Q: The target is a HEPN domain-containing protein from Chloroflexota, with this sequence: MNEGSNWLMFAREDLRVAELAMQDRLYNQVCFHSQQCVEKSLKGWLAAQDMDIPRTHKMTDLLNALPNKLLHGLSSRILLMDLFYIPTRYPDAFPGSLPDGLPDINEAKDALDLAGEVLKLVEDALK

The starting design is a 90-residue minibinder: MPPMTIEEMKEAIEAVEDMAKNPPDDPEILRKTIKIASKNIILVKALIKYYEEKAKNGENPEYSKKIARVQKRMLKALKYLIKRAKEKLQ

Predicted complex (target, then binder):
Amino acid sequence: MNEGSNWLMFAREDLRVAELAMQDRLYNQVCFHSQQCVEKSLKGWLAAQDMDIPRTHKMTDLLNALPNKLLHGLSSRILLMDLFYIPTRYPDAFPGSLPDGLPDINEAKDALDLAGEVLKLVEDALK
Amino acid sequence: MPPMTIEEMKEAIEAVEDMAKNPPDDPEILRKTIKIASKNIILVKALIKYYEEKAKNGENPEYSKKIARVQKRMLKALKYLIKRAKEKLQ
């Protein structure tokens, strides 16, 4: 299994976890695993091209490493994921009792839909 | 999920600052940006208050002061992003 295939395998795992979290209305987990799916999909594409992979969770850095045209129609939605990612990673200050700033069902659905679109786009591009 | 390191927090702040400098063009994305950033402000304000209280109470005071200071930079970045997104929507 090559490095690109490994990244995509883990991206698909994150997509499945996000789908399960959506069934349980755990919208912050949907957003976290959707972001991980996108990140790993883009890293999988870079690895398949034998390119350097930025050591980052920042979508701007990953998008800057890609050809301009690969994700043109999705780039603004992908950048928006950095805002979804922020609340999922803050320290233990509020374990299990996050404030009203948590993602809602629509934000979770947007993140999940985007993750599926990006993974499929990358998988298709690597056929 | 492991908590963010200070370096990861700075990365997140930079991402917000970068988005504020060049906000998206799509009005629907701009409206979502404003909504989500406003929710993030609620969280960040609560974190600032929490860590300022920890510092006042002597609970890891140097670390607590540093986290509060870093989160104030995030708060400023989020407010600027909302301002820029609203300007672009008009």

What does the site look like?

A: Target helices present hydrophobic L80, L83, F84, I86 and Y90 alongside charged D82, R89 and E107, while target loops add K58, F94 and D104. The binder meets them with three helices and its N-terminal loop. All structures and outcomes here are computed, not measured.

Q: Each step starts from the best design so far, the parent sequence. What happens to affinity when E11K is introduced into the binder?

A: Predicted affinity falls. In helix 1, binder E11 hydrogen-bonds to target T56 and rests against target K58. Lysine only grazes T56, and may be repelled by K58.

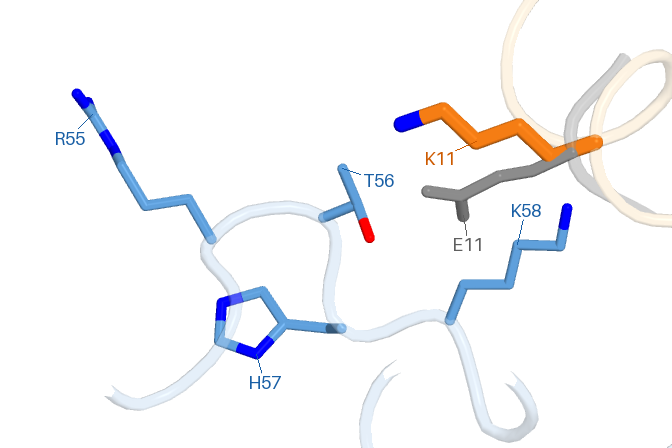
E11K beside target T56, H57 and K58, with the old side chain gray, the new one orange and target residues blue. Dashes in these pictures mark polar contacts in a single prediction; the description keeps to bonds found in a majority of the models.

Q: Suppose E8M and L81M are present. Is this a poorer binder?

A: Yes, a poorer one in the prediction. Binder position 8, in helix 1, loses its salt bridge to target R89, while position 81, in helix 3, still touches target L83. This step cannot apportion the blame.

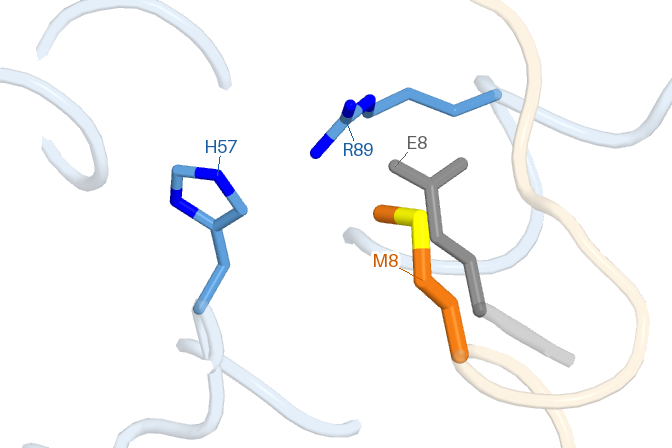
E8M beside target H57 and R89.

Q: How does Q71K alter the interaction?

A: It leaves the predicted strength about the same. Helix 3 gives up a hydrogen bond and packing with target Y90 for a salt bridge to target D92, apparently an even trade. The parent sequence stays.

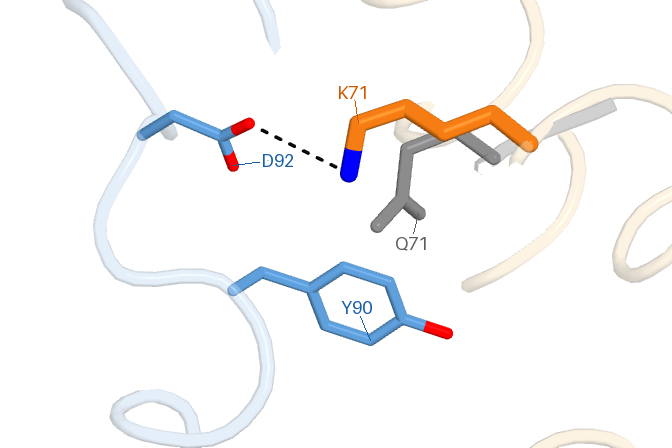
Q71K beside target Y90 and D92.

Q: Tighter or looser binding after L81M alone?

A: Looser, as modelled. Either side chain reaches target L83, but binder N40 loses its hydrogen bond to that residue's backbone. Branched leucine may seat this region better than flexible methionine.

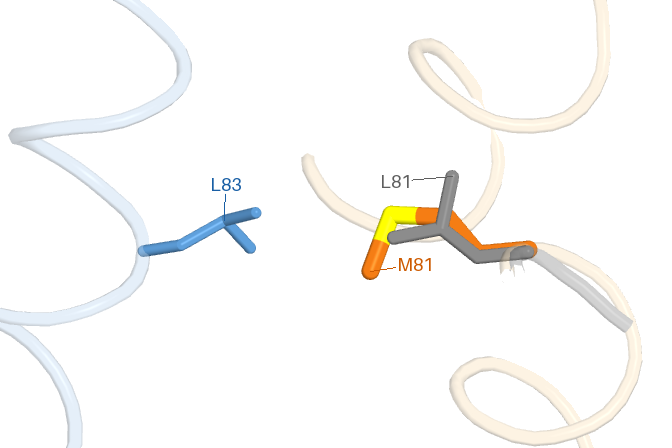
L81M beside target L83.

Q: What happens to affinity with L43I?

A: Predicted affinity rises, and L43I joins the parent sequence. In helix 2, isoleucine keeps leucine's contacts with target P87 and Y90 and also reaches target G101. Branching nearer the backbone seems to suit this surface.

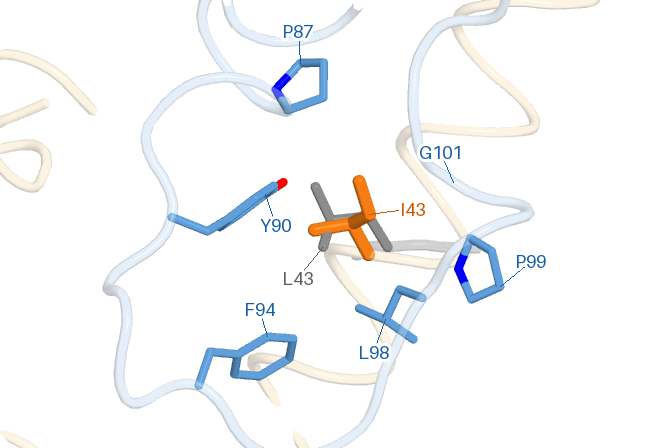
L43I among target P87, Y90, F94 and G101.

Q: Suppose E8V and A15P are added. Does the binder become poorer?

A: Yes, it is predicted to. Binder position 8 loses its salt bridge to target R89, and position 15 no longer rests against target K58 and D82. Proline may also distort helix 1, but the substitutions' effects are not separated here.

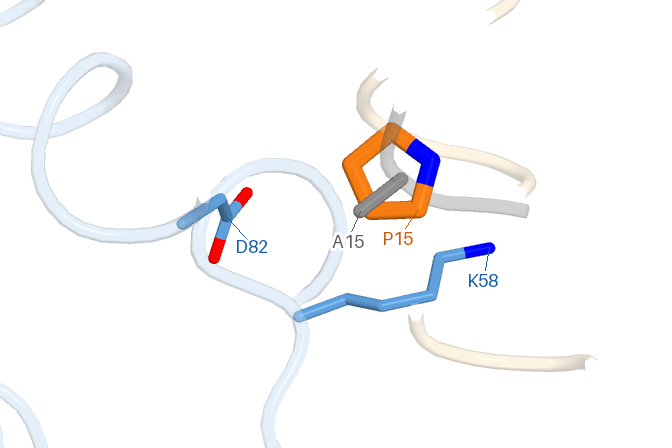
A15P beside target K58 and D82.

Q: How does K39A alter the interaction?

A: The predicted interaction is greatly diminished. From helix 2, binder K39 forms salt bridges with target D104 and E107 and a hydrogen bond to the target L102 backbone. Alanine merely touches L102, so this acidic patch probably needs a long, positive partner.

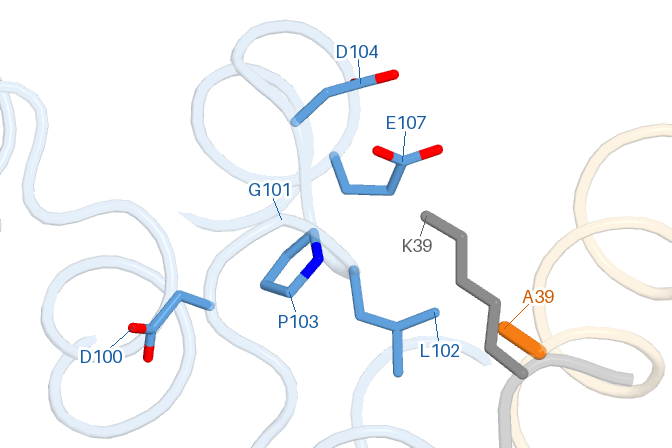
K39A beside target L102, D104 and E107.

Q: Tighter or looser after I42M with Y51F?

A: Neither, really, in the prediction, so neither substitution is kept. Both lie in helix 2. Methionine touches target D100 as isoleucine does, and phenylalanine exchanges a glancing contact with target P91 for packing against target Y90.

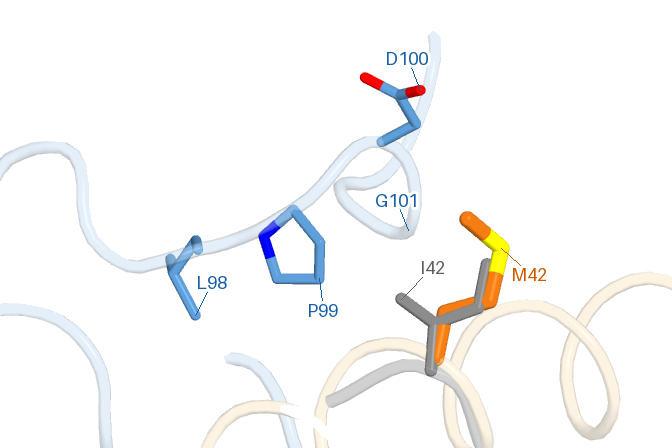
I42M beside target L98, P99, D100 and G101.

Q: What does E8S do to affinity?

A: Computed affinity falls. Serine hardly reaches target R89, so the salt bridge disappears, as does the hydrogen bond from the binder's P2 backbone to R89. This lone substitution suggests that glutamate's charge and reach matter.

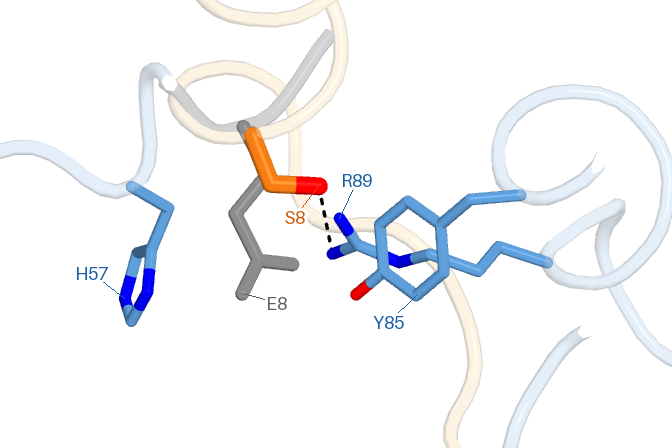
E8S beside target H57, Y85 and R89.

Q: Would A46I make this a poorer binder?

A: Yes, a far poorer one, as modelled. In helix 2, binder A46 lies against target F94 and L98, whereas isoleucine retains only F94, and contacts change elsewhere too. The larger side chain probably does not fit the space.

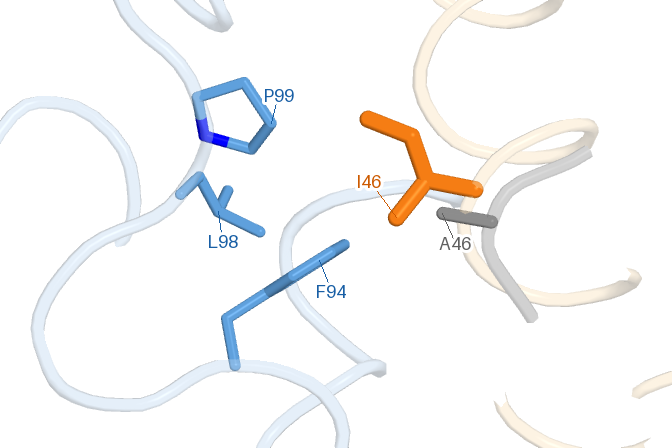
A46I beside target F94, L98 and P99.

Q: How do P2I and M19K together alter the interaction?

A: It is sharply diminished in the prediction. Binder position 2 keeps its backbone hydrogen bond to target R89. Position 19, in helix 1, leaves target L83 for target L79 and a salt bridge with target D82. Losing hydrophobic cover on L83 may outweigh that bridge, though removing the proline could also contribute.

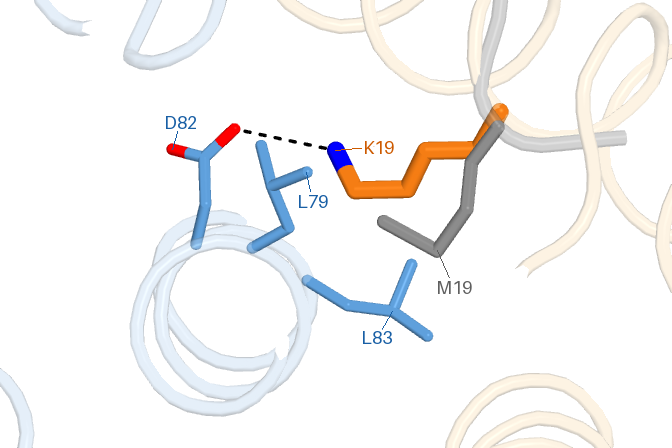
M19K beside target L79, D82 and L83.

Q: Tighter or looser with E11A and L47R?

A: Looser, by prediction. Alanine still touches target K58 but forfeits glutamate's hydrogen bonds to target T56 and the H57 backbone. In helix 2, arginine keeps contact with target Y90 and F94 and adds a salt bridge to target D92. Either substitution could be responsible.

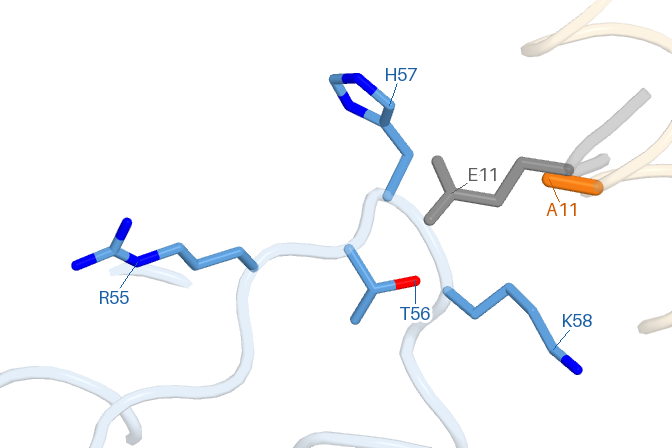
E11A beside target T56, H57 and K58.

Q: What happens to affinity when T33I and I36R are introduced?

A: Predicted affinity rises, and both helix 2 substitutions enter the parent sequence. Binder I33 settles against target L83, which threonine only brushes. Binder R36 retains contact with target L83 and F84, reaches P87, hydrogen-bonds to the G101 backbone and forms a salt bridge with E107. Arginine's long stem and charged tip plausibly suit this border between hydrophobic and acidic surfaces, but the credit belongs to the pair.

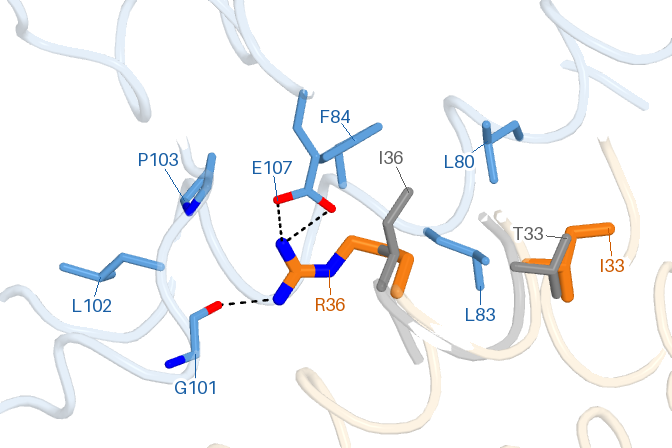
I36R and T33I among target L83, F84, G101 and E107.

Q: Suppose M1V and N40T are present. Is the binder poorer?

A: No, it is expected to be about as good, and the parent sequence stays. At the binder's N-terminus, valine keeps target F32 and R89 but loses T88. In helix 2, threonine gives up the hydrogen bond to the target L83 backbone and contact with target I86. New contacts, such as binder A12 against I86, may compensate.

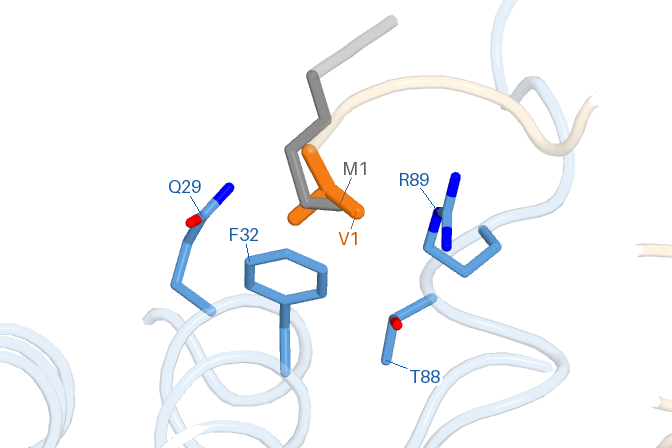
M1V beside target Q29, F32, T88 and R89.

Q: How do M4L and I29V alter the interaction?

A: The predicted interaction is enhanced, and both are carried forward. In the N-terminal loop, leucine touches target R89 and Y90 just as methionine does. In helix 2, valine keeps target S76 but loses R77. Binder Y51 gains a hydrogen bond to the target A93 backbone, yet the contacts do not clearly explain the improvement.

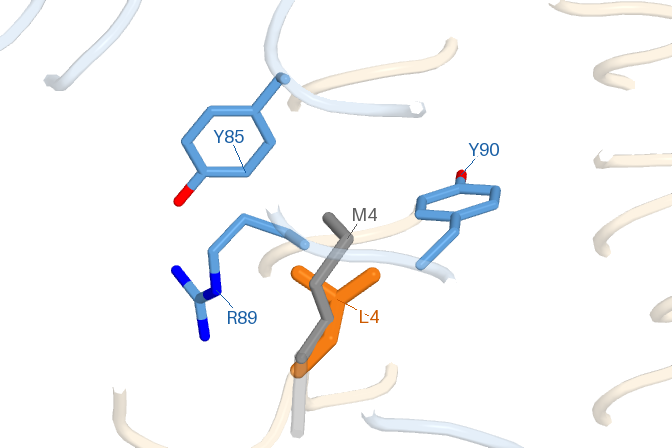
M4L beside target Y85, R89 and Y90.

Q: Tighter or looser after P2G?

A: Looser, as computed. The backbone hydrogen bond to target R89 survives, but binder N40 and V44 lose contact with target I86, and binder Y51 loses its hydrogen bond. Proline's rigidity may help hold the N-terminal loop in place.

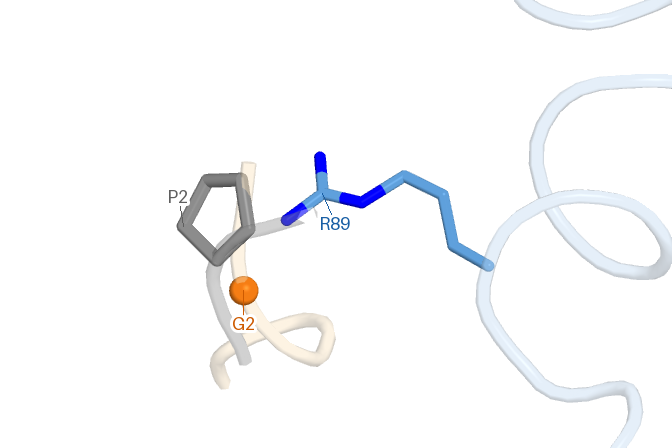
P2G beside target R89.

Q: What happens to affinity with E14D and R36Q?

A: Predicted affinity falls steeply, and the binder shifts on the target. In helix 1, the shorter aspartate loses the salt bridge to target K58. Glutamine touches target L80 in place of arginine's whole network, including the salt bridge to target E107. Both losses may contribute.

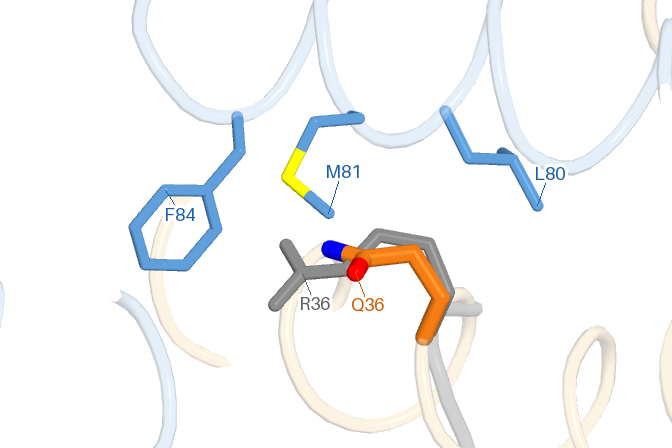
R36Q beside target L80, M81 and F84, with the old binder overlaid on the new pose.

Q: Would E11M make the binder poorer?

A: Yes, poorer in the prediction. Methionine lies against target T56, H57 and K58 but lacks the hydrogen bond to T56. Lysine and alanine lose that bond too, suggesting that packing alone cannot replace glutamate, even with the like-charged target D61 nearby.

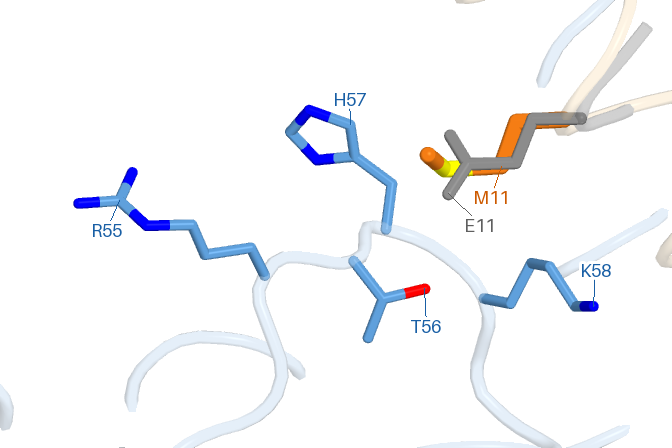
E11M beside target T56, H57 and K58.

Q: Which design is best overall?

A: The one carrying M4L, I29V, T33I, I36R and L43I. It is predicted to bind far better than the start, with a confidently modelled interface: MPPLTIEEMKEAIEAVEDMAKNPPDDPEVLRKIIKRASKNIIIVKALIKYYEEKAKNGENPEYSKKIARVQKRMLKALKYLIKRAKEKLQ

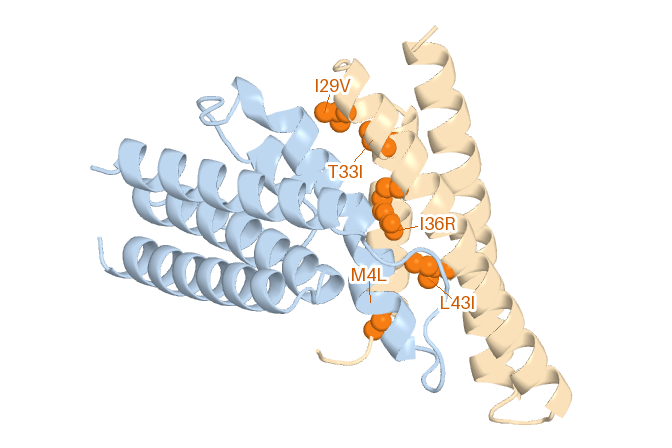
The final complex, with the target pale blue, the binder pale orange and side chains that differ from the start as orange spheres.

Q: What does this target want from a binder?

A: The predictions favor a hydrophobic center, with binder M19, I33 and L81 around target L83, binder I43 against target P87 and Y90, and a small A46 against target F94. Around it they favor complementary charges: long, positive side chains at binder 36 and 39 toward target E107 and its acidic surroundings, glutamate at 8 toward target R89, and glutamates at 11 and 14 toward target T56 and K58. Support for binder positions 14, 19, 33 and 36 comes only from paired substitutions.

The predictions disfavor bulk at binder 46, glycine at 2, methionine at 81, and replacing binder E8, E11 or K39 with side chains that lose their polar contacts.